The target was a phage repressor protein, possibly a single domain of it: MIQVKAGENTGGREAIHRLMAAYDFKSRQQLCDHLGASKSTMANRYLRDSFPAEWVIQCALETGVSLLWLTTGQGEPGTKIDDKKSINFVNSSKVKPLSELVSPEIDKASLIGGSLVETGKAIIDSSLFPPDSSELLLVNTNGDSYLVDRNQTPPVNGMWLVDIDGIKSIVKLTRLPGNRLVVHQDDSSFECSLDDIEVVGRALKIIKSL

The starting design was a minibinder of 64 residues: SEEELQEYFESVKKSLLEEFDELEAVAEDHKEFVKLFKEEIKKVSNFAELKRALKELEKKLEEQ

A model of the two together, with the target as the first chain:
Amino acid sequence: MIQVKAGENTGGREAIHRLMAAYDFKSRQQLCDHLGASKSTMANRYLRDSFPAEWVIQCALETGVSLLWLTTGQGEPGTKIDDKKSINFVNSSKVKPLSELVSPEIDKASLIGGSLVETGKAIIDSSLFPPDSSELLLVNTNGDSYLVDRNQTPPVNGMWLVDIDGIKSIVKLTRLPGNRLVVHQDDSSFECSLDDIEVVGRALKIIKSL
Amino acid sequence: SEEELQEYFESVKKSLLEEFDELEAVAEDHKEFVKLFKEEIKKVSNFAELKRALKELEKKLEEQ
């Protein structure tokens, strides 16, 4: 967890201008859209001159423009290490967003007889990924596909991939008081404690066969 | 391939850390931010973790 001292969180307006130059954007709205930043966050940082450290780092990664120049305005926009980038930094039409470097391929598995059998990779449009997902698995069972996030929190109401006594299944869970759950299976259900199951992941999306 | 993407990530991470070293040596402002985030970058093992670290930094910089 990073803490920034008072007085070191300045230079934001000039940094935002350098970000726009590096990406060859004409407006702060274009910059917001690219970074996925809210209009209010951008406006506040501009007004308060707040240094946007995370945007500076993302820009350096995506464009190859000098981190020193983006941070301080000192030196050249390009680095001595990559002079070609300095020549082309204002023309960033070929910029590859950081989101594309987070692999669009995810692991794929079939749920067969209570066991996950890895079946390769799937290419999934990144717009279907929740923003904070990081351990995705596409699980095929009975003609349906479930997008499962294995990066867990304690279970809440919803669809989950669970392991009960070594048998994996996708079930609906309903949370009850006292750390208890109702596990819904097809036409039946049963109640148990949180300690009676192992959570493998949360099903975030379903693709059903019609 | 996953191996090629991981090799690319390691190259990018090395280059980024070298840039942080240079920035730390010459910048008069932002020194504690640079030092702290450099340590966070050292901990990440892939682009997904790097993106998450940047999101955490954004949250810290926003007012509560």
């Amino acid at each position: 967890m990073i803490q920034v001292k008072a007085g070191e969180n300045t230079g934001g307006r000039e940094a935002i201008h350098r970000l726009m130059a590096a990406y060859d954007f004409k407006s702060r709205q274009q910059l917001c859209d690219h970074l996925g930043a809210s209009k209010s966050t951008m406006a506040n940082r501009y007004l308060r001159d707040s240094f946007p450290a995370e945007w500076v780092i993302q820009c350096a990664l995506e464009t190859g423009v000098s981190l020193l120049w983006l941070t301080t305005g000192q030196g050249e926009p390009g680095t001595k290490i990559d002079d070609k980038k300095s020549i082309n930094f204002v023309n960033s039409s070929k910029v590859k967003p950081l989101s594309e470097l987070v692999s669009p391929e995810i692991d794929k598995a079939s749920l067969i007889g209570g066991s996950l059998v890895e079946t390769g990779k799937a290419i999934i449009d990144s717009s279907l990924f929740p923003p904070d997902s990081s351990e995705l698995l596409l699980v095929n069972t009975n003609g349906d596909s479930y997008l499962v996030d294995r990066n867990q929190t304690p279970p809440v109401n919803g669809m989950w991939l669970v392991d009960i006594d070594g048998i994996k299944s996708i079930v609906k869970l309903t949370r009850l008081p006292g750390n208890r759950l109702v596990v819904h299976q097809d036409d039946s259900s049963f109640e148990c404690s949180l300690d009676d199951i192992e959570v493998v992941g949360r099903a975030l999306k379903i693709i059903k066969s019609l | 391939s996953e191996e090629e993407l991981q090799e690319y990530f390691e190259s990018v991470k090395k280059s980024l850390l070298e840039e942080f070293d240079e920035l730390e040596a010459v910048a008069e402002d932002h020194k504690e931010f640079v030092k702290l985030f450099k340590e966070e970058i050292k901990k990440v093992s892939n682009f997904a973790e790097l993106k998450r670290a940047l999101k955490e930094l954004e949250k810290k910089l926003e007012e509560q």

The binder's three helices covered a largely hydrophobic site. Helix 1 lay along target L61, L67 and L68, helix 2 met target F51, A53 and I57, and helix 3 ran from target L98, L101 and V102 toward the polar E54 and T41. All structures and binding outcomes here were predicted by a model, and experiments might show otherwise.

Each design was made from the baseline, the best design so far, and compared with it.

## Design 1: Y8W + L50E

Binder Y8, on helix 1, rested against target L101, and binder L50, on helix 3, against target L61. The design was a much poorer predicted binder, with no reliable placement on the target. L50E probably put a charge where shedding water would be costly, although the bulkier W8 could also have contributed.

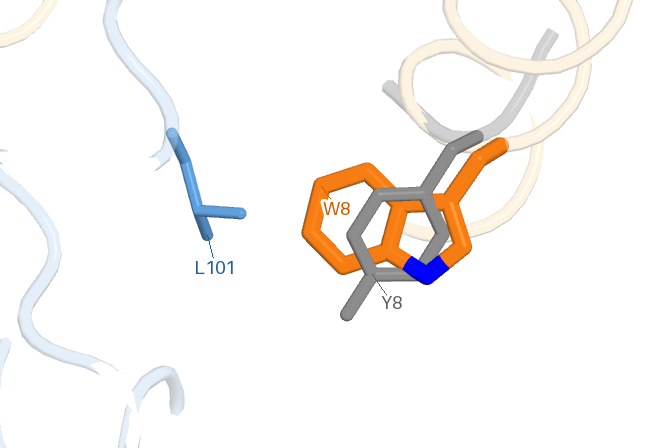
Y8W laid onto the baseline's pose near target L101, with the old side chain gray, the new one orange and the target blue. Each close-up shows one of several predicted models, with close polar atoms joined by dashes; the discussion ignores those that don't recur across predictions.

## Design 2: E19F + A48L

Binder E19 lay against target L67 and hydrogen-bonded to its backbone, while binder A48 grazed target V102. A far poorer predicted binder resulted, and its contacts were uncertain. Phenylalanine cannot replace a carboxylate as a hydrogen-bond partner, which offered a likely reason, but the two substitutions were not separated.

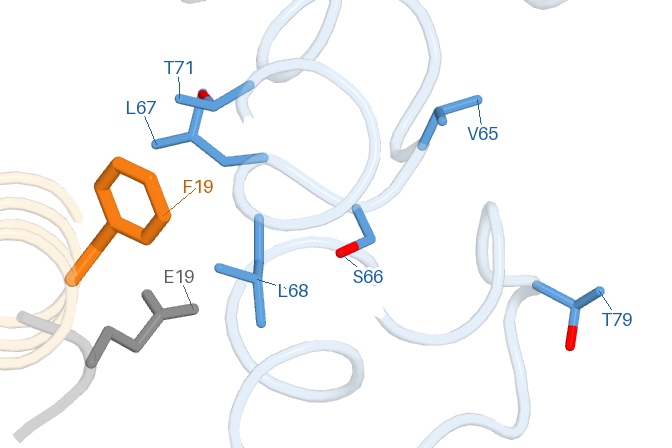
E19F beside target S66, L67, L68 and T71.

## Design 3: E2K + F20W + F37A

Binder F20 and F37 both touched target I57, and F20 also reached target L67. Binder E2 had no lasting partner. Together the substitutions made a much poorer predicted binder that the model could not dock with confidence. Enlarging one ring while deleting the other may have spoiled the fit around target I57.

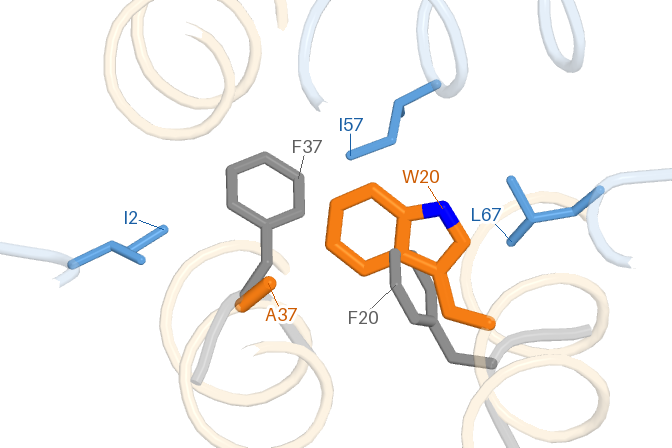
F20W and F37A laid onto the baseline's pose, with target I2, I57 and L67.

## Design 4: L16K + F20Q + L57F

All three positions made nonpolar contacts: binder L16 with target L61, binder F20 with target I57 and L67, and binder L57 with target A53. This was a far poorer predicted binder, lacking a dependable pose. Charged lysine and polar glutamine were presumably ill suited to covering leucine and isoleucine. The effect of L57F alone remained unknown.

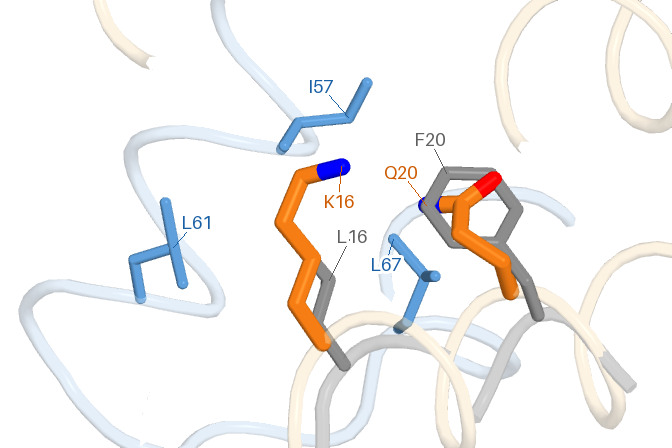
L16K and F20Q laid onto the baseline's pose, with target I57, L61 and L67.

## Design 5: F33V + L54A + E58W

Binder F33 covered target F51, A53 and I57, and binder L54 touched target E54 and I57. Binder E58 sat against the like charge of target E54. The combination proved a much poorer predicted binder, and no trustworthy complex emerged. Shortening two hydrophobic side chains probably left gaps that outweighed any relief of repulsion, and tryptophan may have been too large for its place.

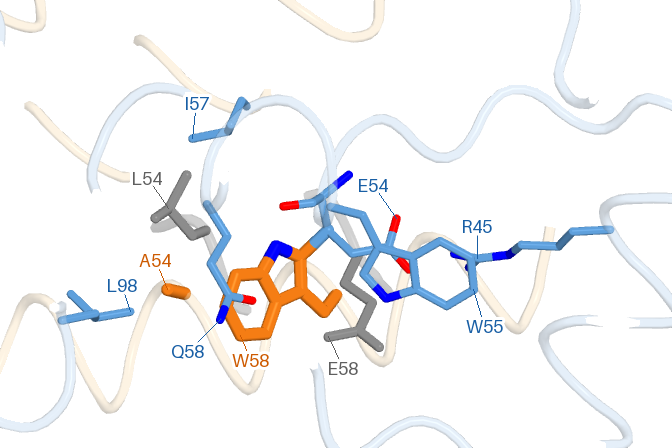
E58W and L54A among target R45, E54, I57 and Q58.

## Design 6: E2I + K31E

Neither binder E2, on helix 1, nor K31, on helix 2, had a consistent contact with the target. The design was a comparable predicted binder, and the baseline was kept. Neither new side chain engaged the target. The pose shifted, however, so that binder R52 gained a salt bridge to target E105 while binder L16 left target L61. The gain and loss may have cancelled.

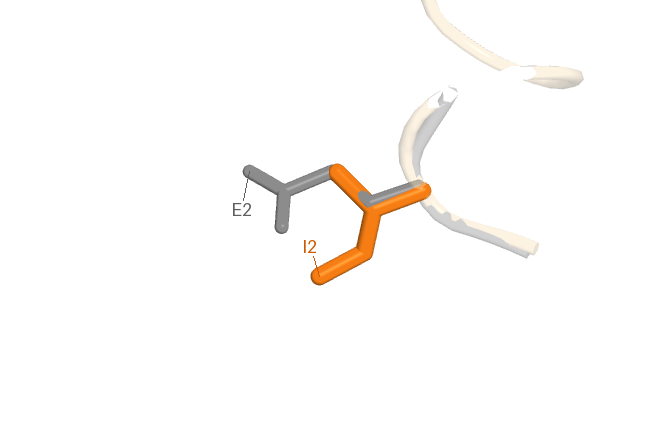
E2I, with the old binder laid onto the new pose and no target residue near enough to draw.

## Design 7: E19M + E62D

Both binder glutamates made hydrogen bonds, E19 to the backbone of target L67 and E62 to target T41. Replacing them gave a poorer predicted binder. In a shifted pose, M19 lay against target L67 and I87, and D62 formed a salt bridge with target R45. These contacts apparently did not repay the loss of the original hydrogen bonds.

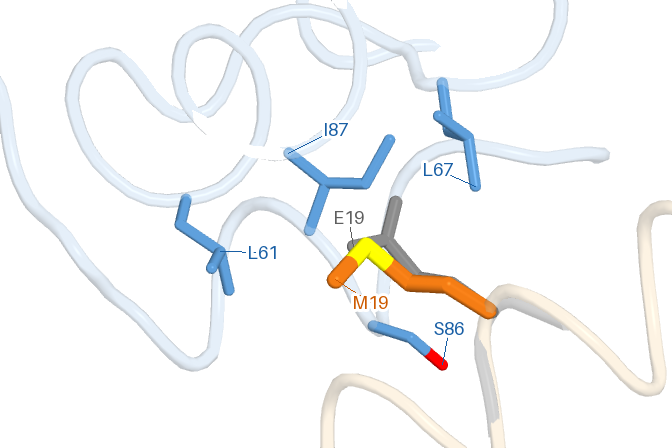
E19M near target L61, L67, S86 and I87, with the old binder laid onto the new pose.

## Design 8: L16I + E19D

On helix 1, binder L16 met target L61, and binder E19 held the backbone of target L67. The design came out a much poorer predicted binder, with its position unresolved. Aspartate keeps the charge but is one carbon shorter, so it may have fallen short of the backbone. Both new residues also favor helices less than those they replaced, so even these conservative changes could have unsettled helix 1.

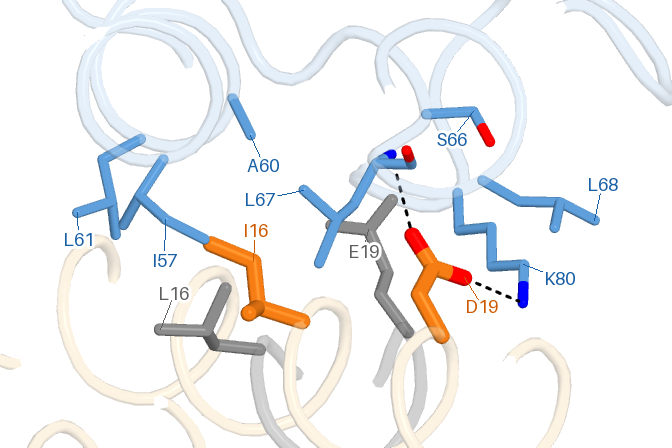
E19D and L16I with target I57, L61, S66, L67 and L68.

## Design 9: Y8R + H30F + R52K

Binder Y8 touched target L101, and binder H30, in the loop after helix 1, touched target F51 and T71. Binder R52 had no regular partner. The outcome was a poorer predicted binder. As the pose moved, F30 kept the histidine's partners and added target V4, T10 and T72. However, R8 and K52 made no steady contact, and binder L54 left target E54. Losses elsewhere plausibly outweighed the broader contact at the loop.

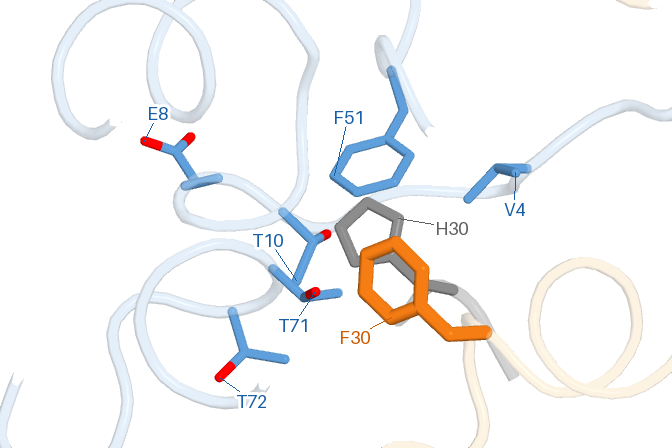
H30F among target V4, E8, T10, F51, T71 and T72.

## Design 10: F20V + K60L

Binder F20 spanned target I57 and L67, whereas binder K60 had no persistent target contact. This pair produced a far poorer predicted binder with no credible docking arrangement. F20V was the likelier cause, since valine is too short to fill the space of a phenyl ring, though it was not tested alone.

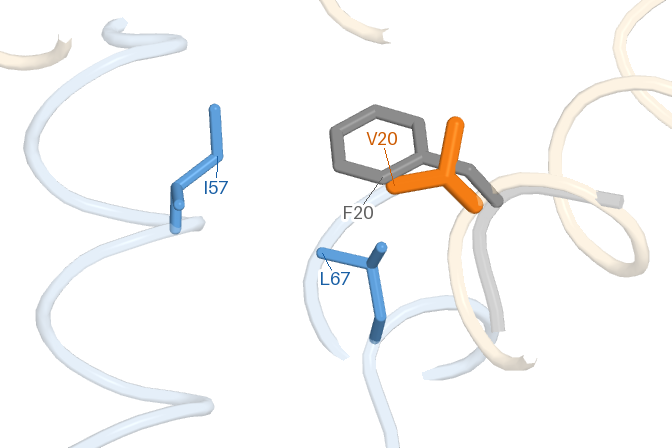
F20V laid onto the baseline's pose beside target I57 and L67.

## Design 11: L16V + E32D + F37S

Binder L16 and F37 leaned on target L61 and I57, respectively, and binder E32 had no stable partner. As a predicted binder, the design was much poorer, and its interface could not be assigned reliably. A shorter valine and a small, polar serine probably removed hydrophobic cover, and may also have loosened the binder's own fold.

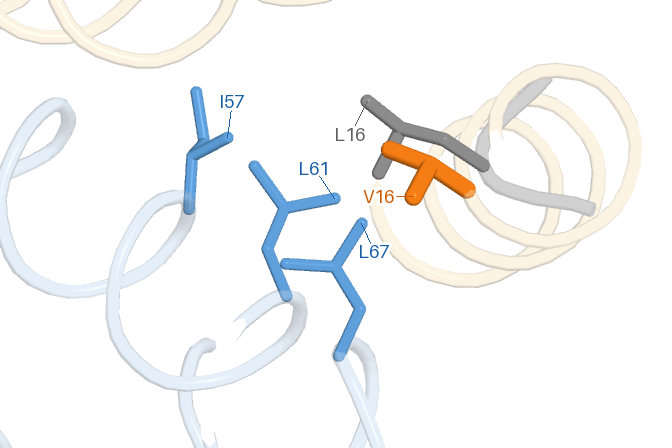
L16V laid onto the baseline's pose, with target I57, L61 and L67.

## Design 12: E2Q + A48R

Binder E2 made no sustained contact, and A48, early in helix 3, only brushed target V102. The design was a better predicted binder and became the baseline, carrying both substitutions forward.

Q2 hydrogen-bonded to target S103 and touched target E105. R48 lay along target V102 and S134 and hydrogen-bonded to the backbone of target S103 and E105. Arginine likely suited this edge of the site because its long stem can cover nonpolar atoms while its tip reaches backbone carbonyls. Both new residues gained contacts, so neither could take sole credit.

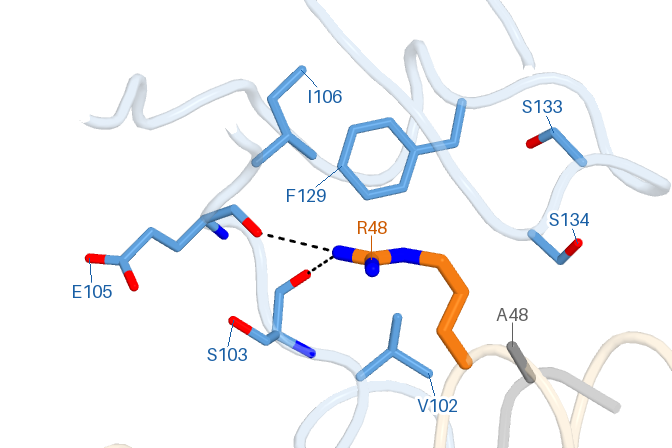
A48R beside target V102, S103, E105, F129 and S134.

## Design 13: V12K + H30F + E49D

Binder H30 rested on target F51 and T71, while binder V12 and E49 made only glancing contact with target L61 and S134, respectively. Against the new baseline, this was a poorer predicted binder. K12 hydrogen-bonded to the backbone of target L61, and F30 added target V4 and T72. Yet the pose shifted, D49 had no steady partner, and binder L57 lost target E54. As in design 9, a larger ring at position 30 may have drawn helix 3 out of place, though the accompanying substitutions left this uncertain.

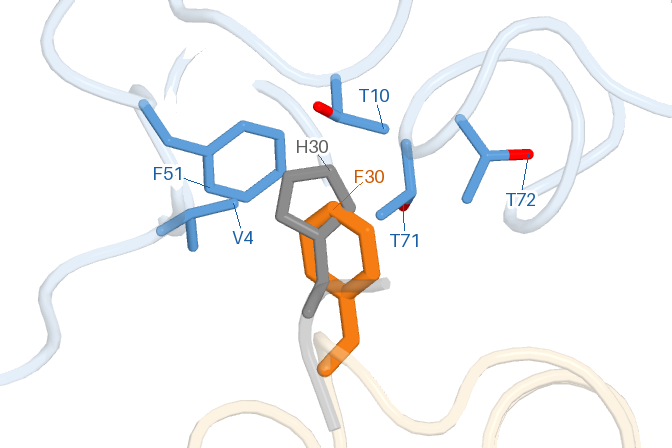
H30F with target V4, T10, F51, T71 and T72.

## Design 14: E7A + I41L + E58G

Binder E58 pressed against the similarly charged target E54, while binder E7 and I41 had no lasting target contacts. The result was a better predicted binder, and all three substitutions joined the baseline.

A7 and L41 stayed off the interface, and G58 only skimmed target R45 and E54. Binder R48 gained target F129, while binder L16 lost contact with target I57. Relief of charge repulsion was a plausible reason, achieved here without the added bulk and trimmed hydrophobic residues of design 5. Indirect effects of E7A or I41L remained possible.

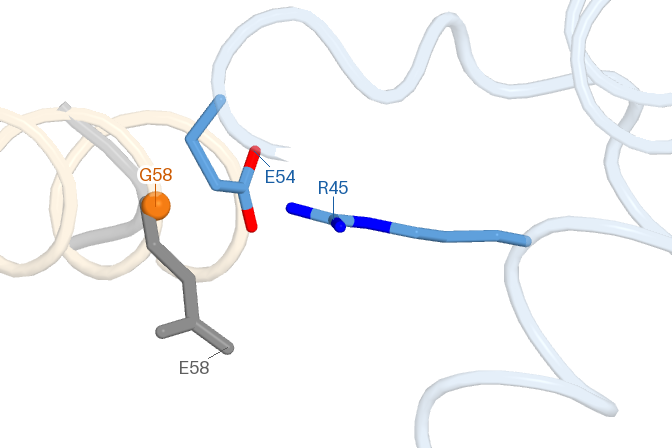
E58G facing target R45 and E54.

## Design 15: E22T + E32Y + F47S

Binder F47 nestled among target L98, L101 and V102. Binder E22 just reached target L68, and binder E32 lay near the like charge of target E8. These substitutions yielded a much poorer predicted binder.

T22 had no steady contact, and Y32 only grazed target E8. S47 still touched target L101 and V102 and hydrogen-bonded to their backbone, but no longer reached target L98. The shifted pose brought new contacts with target K96, P104 and E135, while binder R48 and K51 lost target V102 and binder R52 lost target D132. Serine's hydrogen bonds probably could not replace a ring filling this hydrophobic patch.

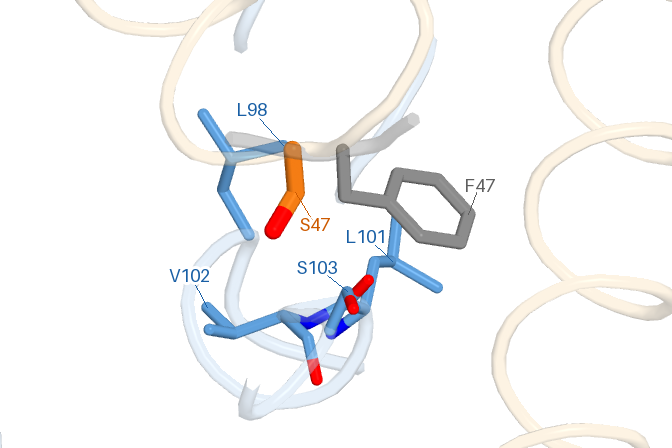
F47S beside target L98, L101, V102 and S103.

## The final design and what the target favored

The best overall was design 14, which carried E2Q + E7A + I41L + A48R + E58G and was a far better predicted binder than the start, with a confidently modelled interface.

Its sequence was: SQEELQAYFESVKKSLLEEFDELEAVAEDHKEFVKLFKEELKKVSNFRELKRALKELGKKLEEQ

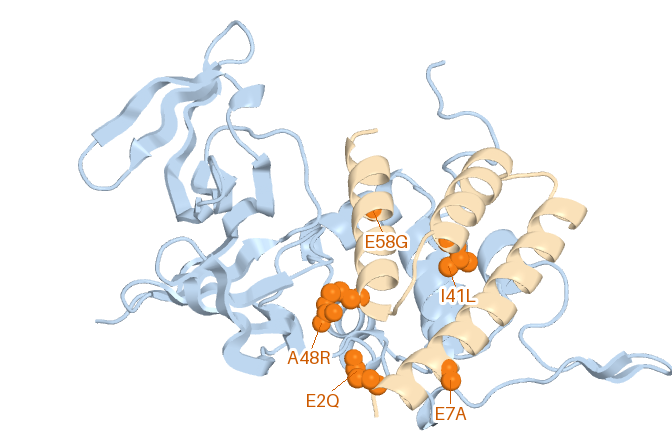
The final complex, with the target pale blue, the binder pale orange and side chains that differ from the start as orange spheres.

The predictions favored keeping a closely fitted hydrophobic center. Binder F20, F33, F37 and L54 surrounded target I57, binder L23 covered target L67 and L68, and binder F47, supported by Y8 and K51, occupied the patch at target L98, L101 and V102. Every design that replaced one of these phenylalanines was a much poorer predicted binder, although each also carried other changes. The same held for binder L16, even though it lacked a steady target contact in the final model.

Around that center, the predictions favored polar side chains with enough reach: glutamate at binder position 19 for the backbone of target L67, and glutamine at 2 together with arginine at 48 for target S103. They also favored a design with a small, uncharged residue at binder position 58, opposite target E54. They disfavored designs that put charged or small residues in the hydrophobic center, gave up the E19 hydrogen bond, or gained contacts at the rim while losing established ones.